# Lab notebook: an antibody Fv against a DUF4406 domain protein

## Starting point

The target was a DUF4406 domain-containing protein from Sphingobacterium. Every structure and every ranking below was computed, not measured, so whether any of these designs really binds is unknown.

Target sequence: MNTTVVFIAGPMEGFQHFNSNQFSTVDQELKNKGFITRSPFSFDGTIGSKSFEDGSIQRHALQMMSNECTDMLCLPQWRQDEFCKVIVDAATHCGINVYENIEDLIAKYTNET

Starting Fv, VH then VL: VH: EVQLQQSGPELVKPGASVKMSCKASGYIFEIYQMHWVKQKPGQGLEWIGYIWAIFDSTKYNEKFKGKATLTSDKSSSTAYMELSSLTSEDSAVYYCARGPSLRYWGQGTLVTVSA VL: DIVMTQSPATLSVTPGDRVSLSCRASQSIKDYLHWYRQKSHESPRLLIKYATTLLSGIPSRFSGSGSGSDFTLSINSVEPEDVGVYYCQNEYKGVLTFGSGTKLEIK

Co-folded model of the target and the binder:
Amino acid sequence: MNTTVVFIAGPMEGFQHFNSNQFSTVDQELKNKGFITRSPFSFDGTIGSKSFEDGSIQRHALQMMSNECTDMLCLPQWRQDEFCKVIVDAATHCGINVYENIEDLIAKYTNET
Amino acid sequence: EVQLQQSGPELVKPGASVKMSCKASGYIFEIYQMHWVKQKPGQGLEWIGYIWAIFDSTKYNEKFKGKATLTSDKSSSTAYMELSSLTSEDSAVYYCARGPSLRYWGQGTLVTVSA
Amino acid sequence: DIVMTQSPATLSVTPGDRVSLSCRASQSIKDYLHWYRQKSHESPRLLIKYATTLLSGIPSRFSGSGSGSDFTLSINSVEPEDVGVYYCQNEYKGVLTFGSGTKLEIK
């Protein structure tokens, strides 16, 4: 696999445990396929209401995505979360390839190898 | 809580320019787009464009290029819109609204262009 | 250059009526359609995003349906506070376009 860094974007607020189960499942699947992954859960600080209220998670996620990632995978219902929509819009602004399903992302890089 | 406080009403003459403000609080100003929307008296809504401070970028509805100029000041969490070469067609209420979904709106700034 | 057409222009109803407001796009916008209500002398209020998703705090009597080019906002039992102008808004491909509005009045 090429050195591809995939940002996992998805809804967090309003989900049980900030939707961590869905992030973890997709993260593991991508790692098993040889991708390097990033997400809001890659943030070194504790994820909770406080970090959403003071904006630390939002700033960190945007910086990590724009500086380190080559591609983005959107989880189901990503459009329901306003910050998730911000990240996806930012990815487009930065010329990062955005995928709404894991099969299309994997196919792009499997076909290249 | 997210709040957008706009500057007060403006009465201006044709041919002049006007600059209005939208002060944001309750969120990190530079991360979210700030949109501007025009509403002529008794008429519908018309999207003008947005400014996105974290990228120092703007996007305009083609109809408003050359009419509206969007700027911001991150240190004061304030977005600005300047309207130039004013005519009676520019008389309207102008709203700011935080993107990407326009859930949070300012109270509007009334601009009246009158000889 | 997507044109959003709303009908009817004005709808006069009795409290308790079930009403439907129509919004048609000049080409498919998938489900990138949002609904707003603007009460007299107020800023617009987002009611429904992505055609069908009701925002938190909006009464359950409001619902949205449709996809592609034909969309409907429904109120299953109109209340007096529902008076105002309802706008649909397209966001397909990042350009925002509003419909002309439907004025809802109580008789």
């Amino acid at each position: 696999m090429n050195t591809t860094v995939v940002f996992i974007a998805g809804p967090m607020e309003g989900f049980q445990h900030f939707n961590s189960n869905q992030f973890s499942t997709v993260d593991q699947e991508l790692k098993n396929k040889g991708f390097i992954t990033r997400s809001p859960f890659s943030f070194d600080g504790t994820i909770g209401s406080k970090s959403f209220e003071d904006g630390s998670i939002q700033r960190h996620a945007l910086q990590m995505m724009s500086n380190e990632c080559t591609d983005m995978l959107c989880l189901p219902q990503w459009r329901q979360d306003e910050f998730c929509k911000v990240i996806v819009d930012a990815a487009t602004h930065c010329g990062i390839n955005v995928y709404e399903n894991i099969e299309d992302l994997i196919a792009k890089y499997t076909n290249e190898t | 809580e997210v709040q957008l406080q706009q500057s007060g009403p403006e009465l201006v003459k044709p041919g002049a320019s006007v600059k209005m403000s939208c002060k944001a609080s309750g969120y990190i100003f530079e991360i979210y787009q700030m949109h501007w929307v025009k509403q002529k008296p008794g008429q519908g809504l018309e999207w003008i464009g947005y400014i996105w401070a974290i990228f120092d970028s703007t996007k305009y509805n083609e109809k408003f290029k050359g009419k509206a100029t969007l700027t911001s000041d991150k240190s004061s969490s304030t977005a600005y819109m300047e309207l130039s070469s004013l005519t009676s067609e520019d008389s309207a209420v102008y709203y700011c609204a935080r993107g990407p979904s326009l859930r949070y709106w300012g109270q509007g700034t009334l601009v009246t262009v009158s000889a | 250059d997507i044109v959003m057409t709303q009908s009817p222009a004005t709808l006069s109803v009795t409290p308790g009526d079930r009403v439907s407001l129509s919004c048609r796009a000049s080409q498919s916008i998938k489900d990138y359609l949002h609904w707003y209500r603007q009460k007299s002398h107020e800023s617009p209020r987002l009611l429904i995003k992505y055609a069908t998703t009701l925002l938190s705090g909006i009464p359950s009597r409001f619902s949205g349906s449709g996809s592609g080019s034909d969309f409907t906002l429904s109120i299953n039992s109109v209340e007096p506070e529902d008076v105002g102008v309802y706008y649909c808004q397209n966001e397909y491909k990042g350009v925002l376009t509003f419909g002309s509005g439907t004025k809802l009045e109580i008789k």

Residues were numbered sequentially along each chain. The modelled site lay mostly on target helices, with a mixture of charged residues (Glu82, Lys85, Asp89, Arg79) and greasier ones (Leu62, Phe83, Val86, Ala90).

VH supplied most of the contacts. In CDR-H1, Ile28 lay against Gly55, Ile31 against Gln58, Leu62 and Phe83, and Tyr32 against Val86. In CDR-H2, Trp52 covered Asp89 and Ala90, while Phe55 touched Ala90 and His93. In CDR-H3, Pro100 met Lys85 and Val86, and Ser101 hydrogen-bonded to Glu82 through both backbone and side chain. VL contributed mainly polar contacts: Asp31 paired with Arg79, Glu91 with Lys85, and Lys49 hydrogen-bonded to the backbone of Gln80. Tyr50 rested on Arg79.

This design was the first reference. Each variant carried one change and was compared with the best design so far.

## 1. VH W52Y

This CDR-H2 change ranked lower than the reference, which was kept. Trp52 had covered the target's Asp89 and Ala90; Tyr52 was given no placement the model could trust. Tyrosine is aromatic too, but smaller and more polar, so lost contact area probably explains the result.

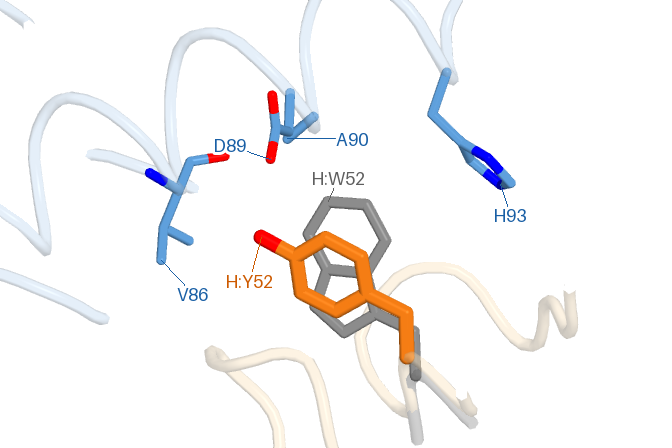
VH W52Y laid onto the starting design's pose, with the old side chain in gray, the new one in orange and target residues Val86, Asp89, Ala90 and His93 in blue. Each close-up shows one of several predicted models, with close polar atoms joined by dashes; the text follows the consensus of the predictions, so the two can differ.

## 2. VL K49H

The change at framework position 49 was predicted to be severely damaging, and the reference stood. Lys49 had used its side chain to hydrogen-bond to the backbone of the target's Gln80. No reliable position emerged for His49. A likely reason is that histidine is shorter than lysine and could not replace that reach.

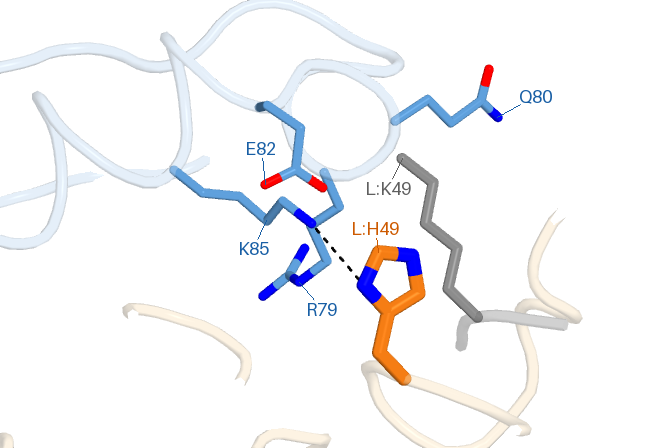
VL K49H beside target residues Arg79, Gln80, Glu82 and Lys85.

## 3. VH P100Y

Placing tyrosine at this CDR-H3 position ranked far lower, so proline stayed. Pro100 had been a compact neighbor to the target's Lys85 and Val86, whereas the model could not place Tyr100 with confidence. The much larger side chain may simply have been too bulky for the space.

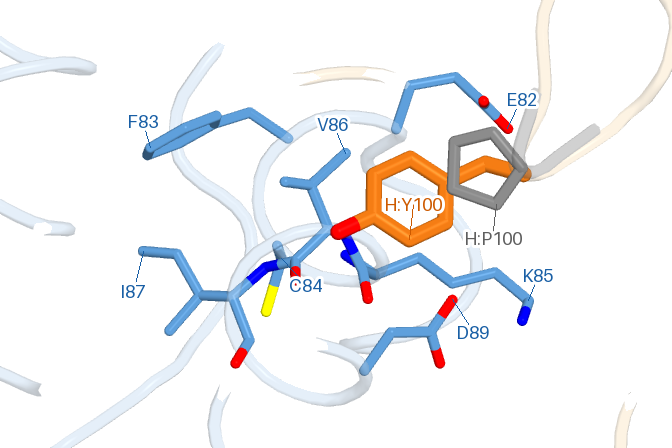
VH P100Y laid onto the starting design's pose, near target residues Glu82, Lys85, Val86 and Asp89.

## 4. VH P100R

Arginine at the same position was also predicted to be strongly damaging, and the reference was unchanged. The contacts of Pro100 with Lys85 and Val86 had no dependable replacement. Arginine is long and positively charged, so both its size and its repulsion from the target's Lys85 could have counted against it.

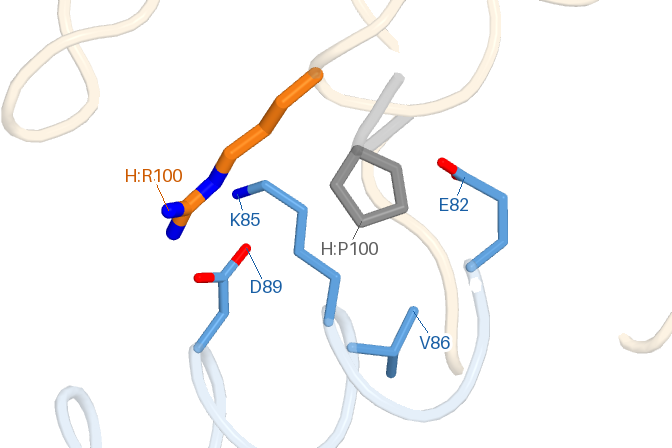
VH P100R laid onto the starting design's pose, near target residues Glu82, Lys85, Val86 and Asp89.

## 5. VH I28K

In CDR-H1, this variant ranked lower, and Ile28 was retained. The isoleucine had sat against the target's Gly55; Lys28 had no well-defined position. Exchanging a greasy side chain for a charged one probably gave up a modest nonpolar contact without a dependable ionic one in return.

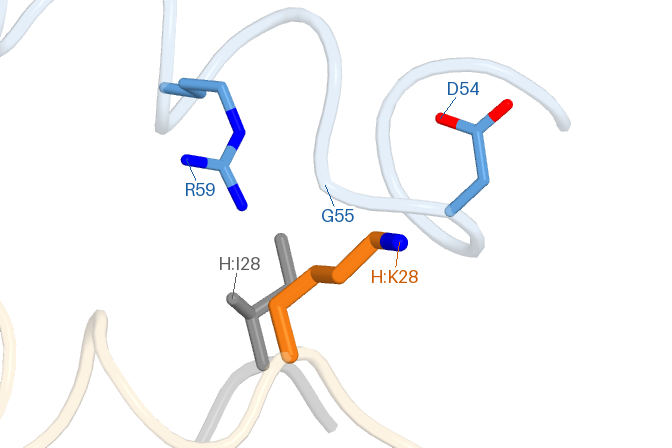
VH I28K beside target residues Asp54, Gly55 and Arg59.

## 6. VL K49Y

A second change at framework position 49 was predicted to be damaging, though less so than histidine there. The reference did not move. Again the side-chain hydrogen bond from Lys49 to the backbone of the target's Gln80 had no confident successor. Tyrosine is polar at its tip but rigid, and it presumably could not stand in for a long, flexible lysine.

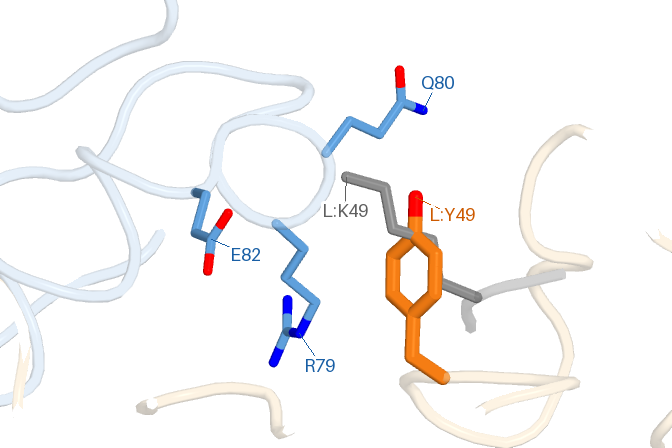
VL K49Y beside target residues Arg79, Gln80 and Glu82.

## 7. VH Q33E

This CDR-H1 change ranked far lower, leaving the reference in place. Gln33 had made only slight contact with the target's Asp89, and Glu33 could not be positioned reliably. The two side chains are similar in size, but glutamate is negatively charged, so repulsion from Asp89 is a plausible cause.

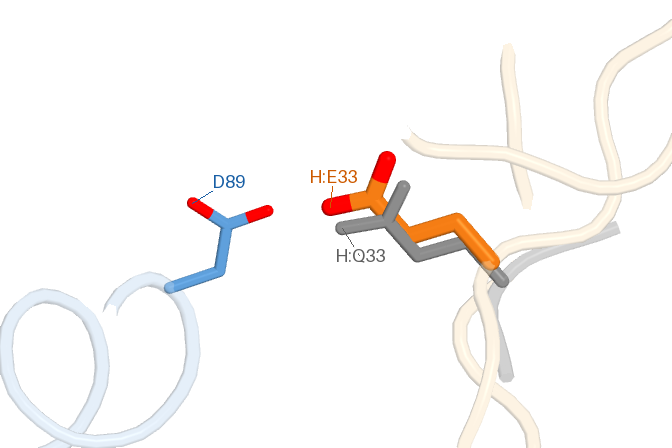
VH Q33E laid onto the starting design's pose, near target residue Asp89.

## 8. VH I31T

Threonine at CDR-H1 position 31 was predicted to be severely damaging and was not carried forward. Ile31 had lain over the target's Gln58, Leu62 and Phe83, a partly greasy patch. No trustworthy arrangement was found for Thr31. Being smaller and more polar, it likely filled that patch less well.

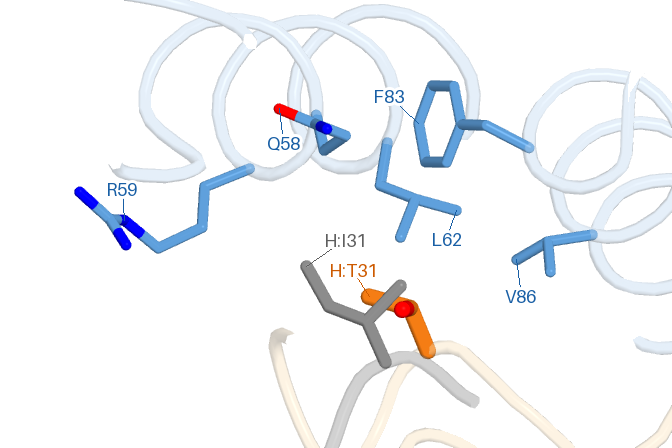
VH I31T laid onto the starting design's pose, near target residues Gln58, Arg59, Leu62, Phe83 and Val86.

## 9. VH P100H

Histidine at CDR-H3 position 100 was predicted to be advantageous. The variant ranked higher and became the new reference.

Pro100 had touched the target's Lys85 and Val86. His100 instead lay against Val86 and Asp89 and hydrogen-bonded to Asp89. Elsewhere, VH Trp52 gained His93, and both Ile54 and Phe55 gained Leu62, but Ser101 lost its backbone and side-chain hydrogen bonds to Glu82. The gain probably came from histidine being polar enough to bond with Asp89 yet smaller than the tyrosine and arginine that had failed there, although the wider shifts may have contributed.

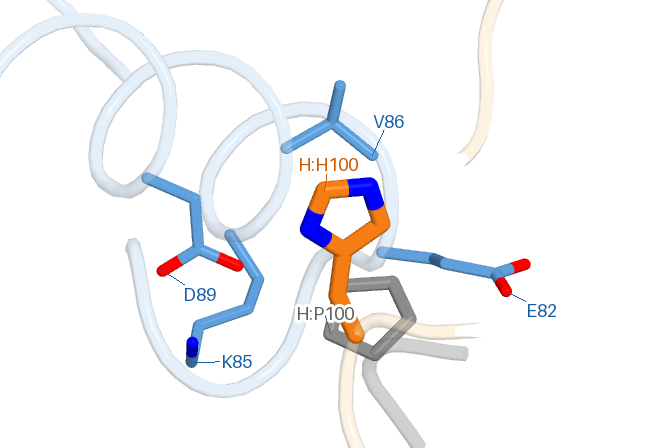
VH P100H beside target residues Glu82, Lys85, Val86 and Asp89.

## 10. VL G94N

Measured against the new reference, this CDR-L3 change ranked far lower and was dropped. Gly94 had made no steady contact with the target, and Asn94 had no confident placement, so the contacts do not explain the size of the drop. One possibility is that the loop needed glycine's small size and flexibility.

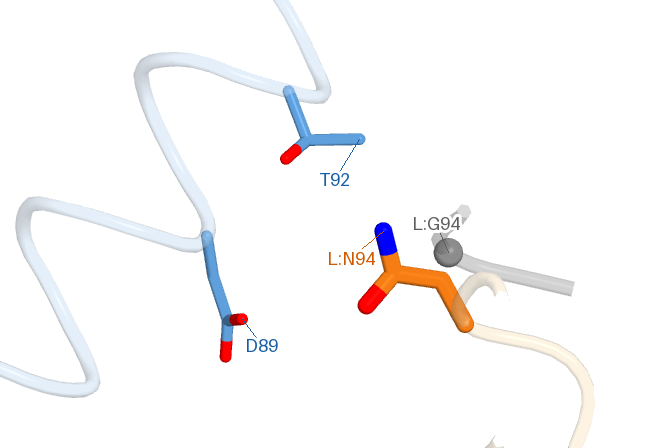
VL G94N beside target residues Asp89 and Thr92.

## 11. VH G99S

Next to His100 in CDR-H3, serine in place of glycine was predicted to be strongly damaging. The reference kept Gly99. Neither residue had a dependable contact with the target, so here too the contacts offer no direct explanation. Glycine's flexibility may have helped the loop hold its shape, but that is only a guess.

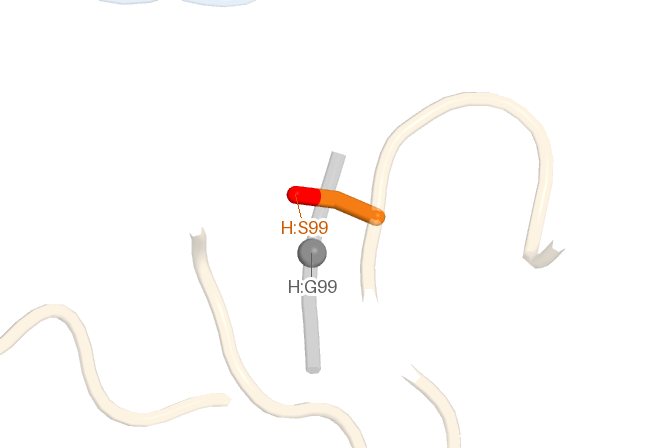
VH G99S, where no target residue is close enough to be drawn.

## 12. VH W52Y

This was the first change again, now made alongside His100. It ranked far lower, a larger drop than before, and Trp52 remained. In the current reference the tryptophan covered the target's Asp89, Ala90 and His93, one residue more than at the start. Tyr52 again lacked a reliable position. The smaller ring presumably had more contact to lose this time.

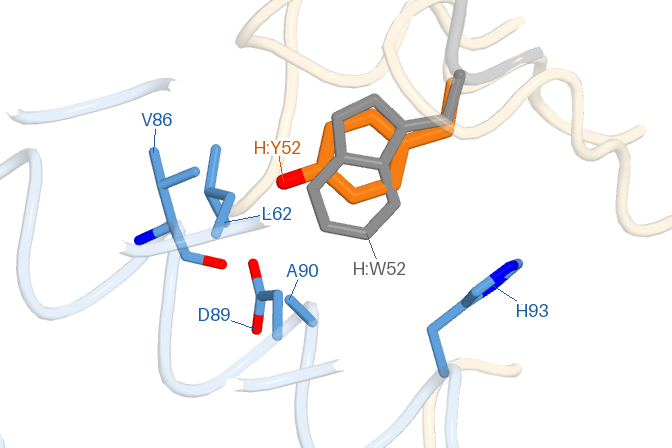
VH W52Y laid onto the reference's pose, near target residues Leu62, Val86, Asp89, Ala90 and His93.

## 13. VL D31Q

Removing the charge at this CDR-L1 position ranked lower, and the reference was kept. Asp31 had formed a salt bridge with the target's Arg79; Gln31 only grazed it. VH Ile28 gained contact with Asp54, but VH Phe55 lost Ser66 and VH Ser57 lost its hydrogen bond to His93. Glutamine is polar but neutral, so the missing ionic attraction is the likeliest reason.

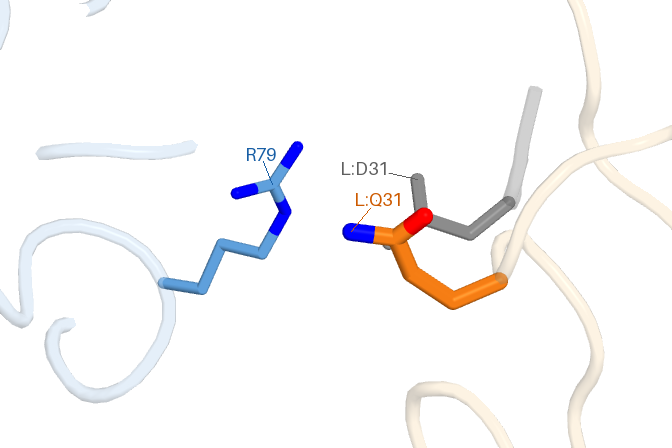
VL D31Q beside target residue Arg79.

## 14. VL Y50W

Tryptophan at CDR-L2 position 50 was predicted to be highly advantageous. It ranked far higher and became the reference.

Tyr50 had rested on the target's Arg79 and Lys85. Trp50 kept both and added Trp78. Across the interface, VH Tyr50 gained contact with His93, and VH His100 gained Lys85. A broader aromatic surface, able to lie against another aromatic residue and two long basic side chains, probably accounts for much of the improvement.

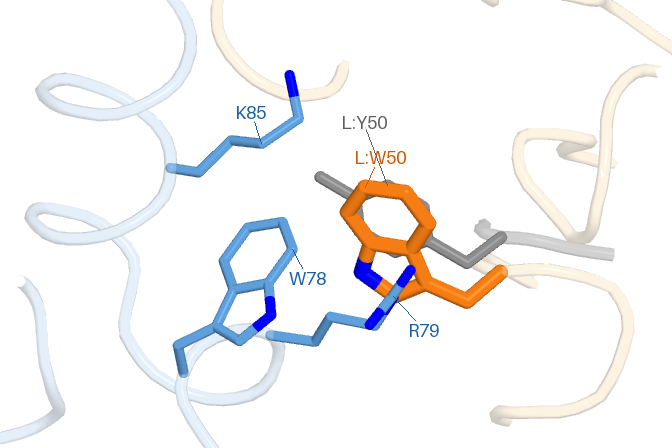
VL Y50W beside target residues Trp78, Arg79 and Lys85.

## 15. VL K93V

This CDR-L3 change ranked far lower than the new reference, which stayed. Lys93 had made only marginal contact with the target's Thr92, and Val93 was not placed with confidence. So slight a contact does not account for so large a drop; the loss of a positive charge may matter, but the model does not show how.

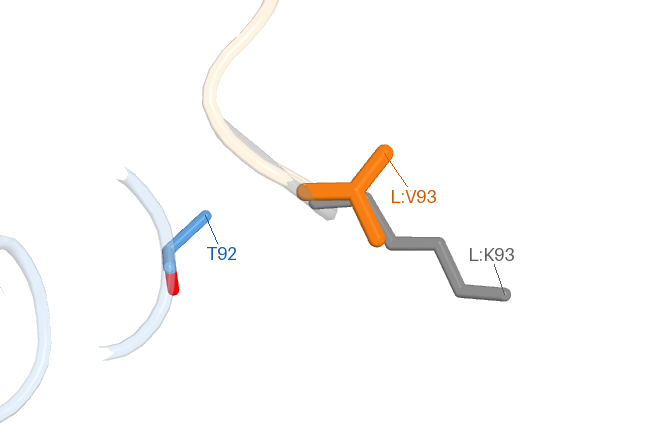
VL K93V laid onto the reference's pose, near target residue Thr92.

## 16. VH H100L

Leucine in place of His100 was predicted to be severely damaging, so histidine was kept. His100 had touched the target's Lys85, Val86 and Asp89 and hydrogen-bonded to Asp89. Leu100 found no reliable position. Leucine can cover a greasy neighbor such as Val86, but its side chain cannot hydrogen-bond, which probably left Asp89 unsatisfied.

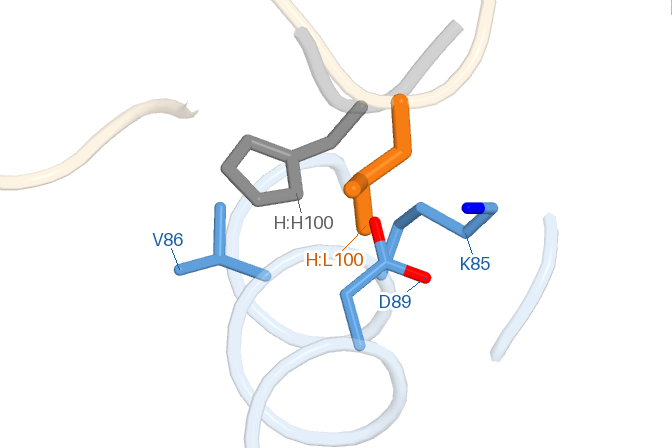
VH H100L laid onto the reference's pose, near target residues Lys85, Val86 and Asp89.

## 17. VH I31F

A larger greasy residue at CDR-H1 position 31 ranked far lower, and the reference was unchanged. Ile31 now lay against the target's Gln58 and Arg59, while Phe31 had no dependable placement. Phenylalanine retains the nonpolar character, so its greater bulk is the more likely problem.

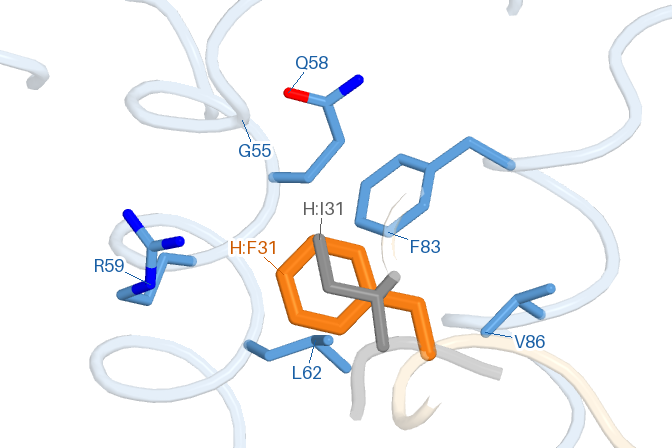
VH I31F beside target residues Gln58, Arg59, Leu62 and Phe83.

## 18. VH I31Y

Tyrosine at the same position was likewise predicted to be strongly damaging, and Ile31 stayed. Its contacts with Gln58 and Arg59 were not confidently replaced. Tyrosine is bulky like phenylalanine, and its added polar group brought no evident rescue, which again suggests a limit on size.

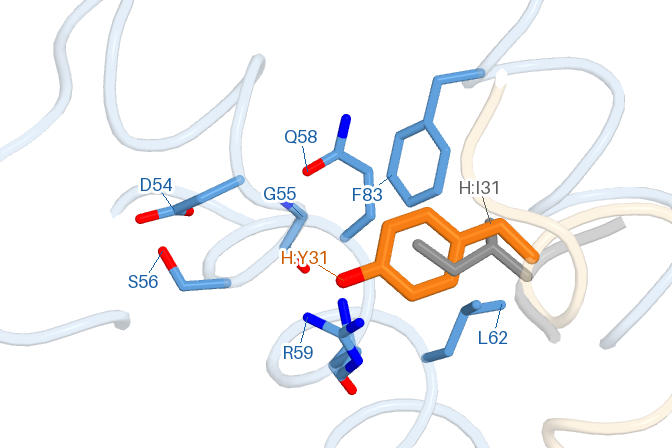
VH I31Y laid onto the reference's pose, near target residues Gln58, Arg59, Leu62 and Phe83.

## The final design

The best design overall carried two changes from the start, VH P100H and VL Y50W, and ranked far higher than the starting Fv. Its modelled interface was only moderately confident.

Final Fv, VH then VL: VH: EVQLQQSGPELVKPGASVKMSCKASGYIFEIYQMHWVKQKPGQGLEWIGYIWAIFDSTKYNEKFKGKATLTSDKSSSTAYMELSSLTSEDSAVYYCARGHSLRYWGQGTLVTVSA VL: DIVMTQSPATLSVTPGDRVSLSCRASQSIKDYLHWYRQKSHESPRLLIKWATTLLSGIPSRFSGSGSGSDFTLSINSVEPEDVGVYYCQNEYKGVLTFGSGTKLEIK

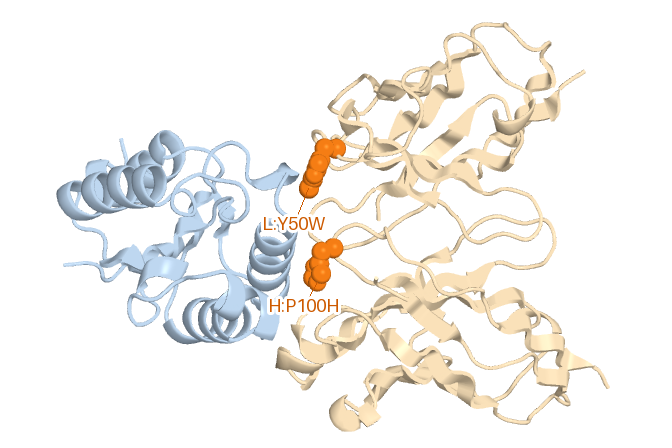
The whole final complex, with the target in pale blue, the binder in pale orange and the side chains that differ from the start as orange spheres.

## What this target wants from a binder

The predictions favor a VH that covers the helical surface with well-fitted side chains. At VH 31, a mid-sized greasy isoleucine was preferred over smaller, polar threonine and over bulky phenylalanine and tyrosine. At VH 52, tryptophan beat tyrosine in both backgrounds. Isoleucine was favored over lysine at VH 28.

VH 100, facing Lys85, Val86 and Asp89, appears to want a compact side chain that can also hydrogen-bond. Histidine outranked proline and leucine, while tyrosine and arginine fell far below proline. Nearby, at VH 33, a negative charge facing Asp89 is best avoided.

On VL, a broad aromatic residue at position 50 suits Trp78, Arg79 and Lys85, an acidic residue at 31 suits Arg79, and lysine at 49 is worth keeping. The predictions also favor leaving VH Gly99, VL Gly94 and VL Lys93 alone, though the contacts do not show why, and only one replacement was tried at each.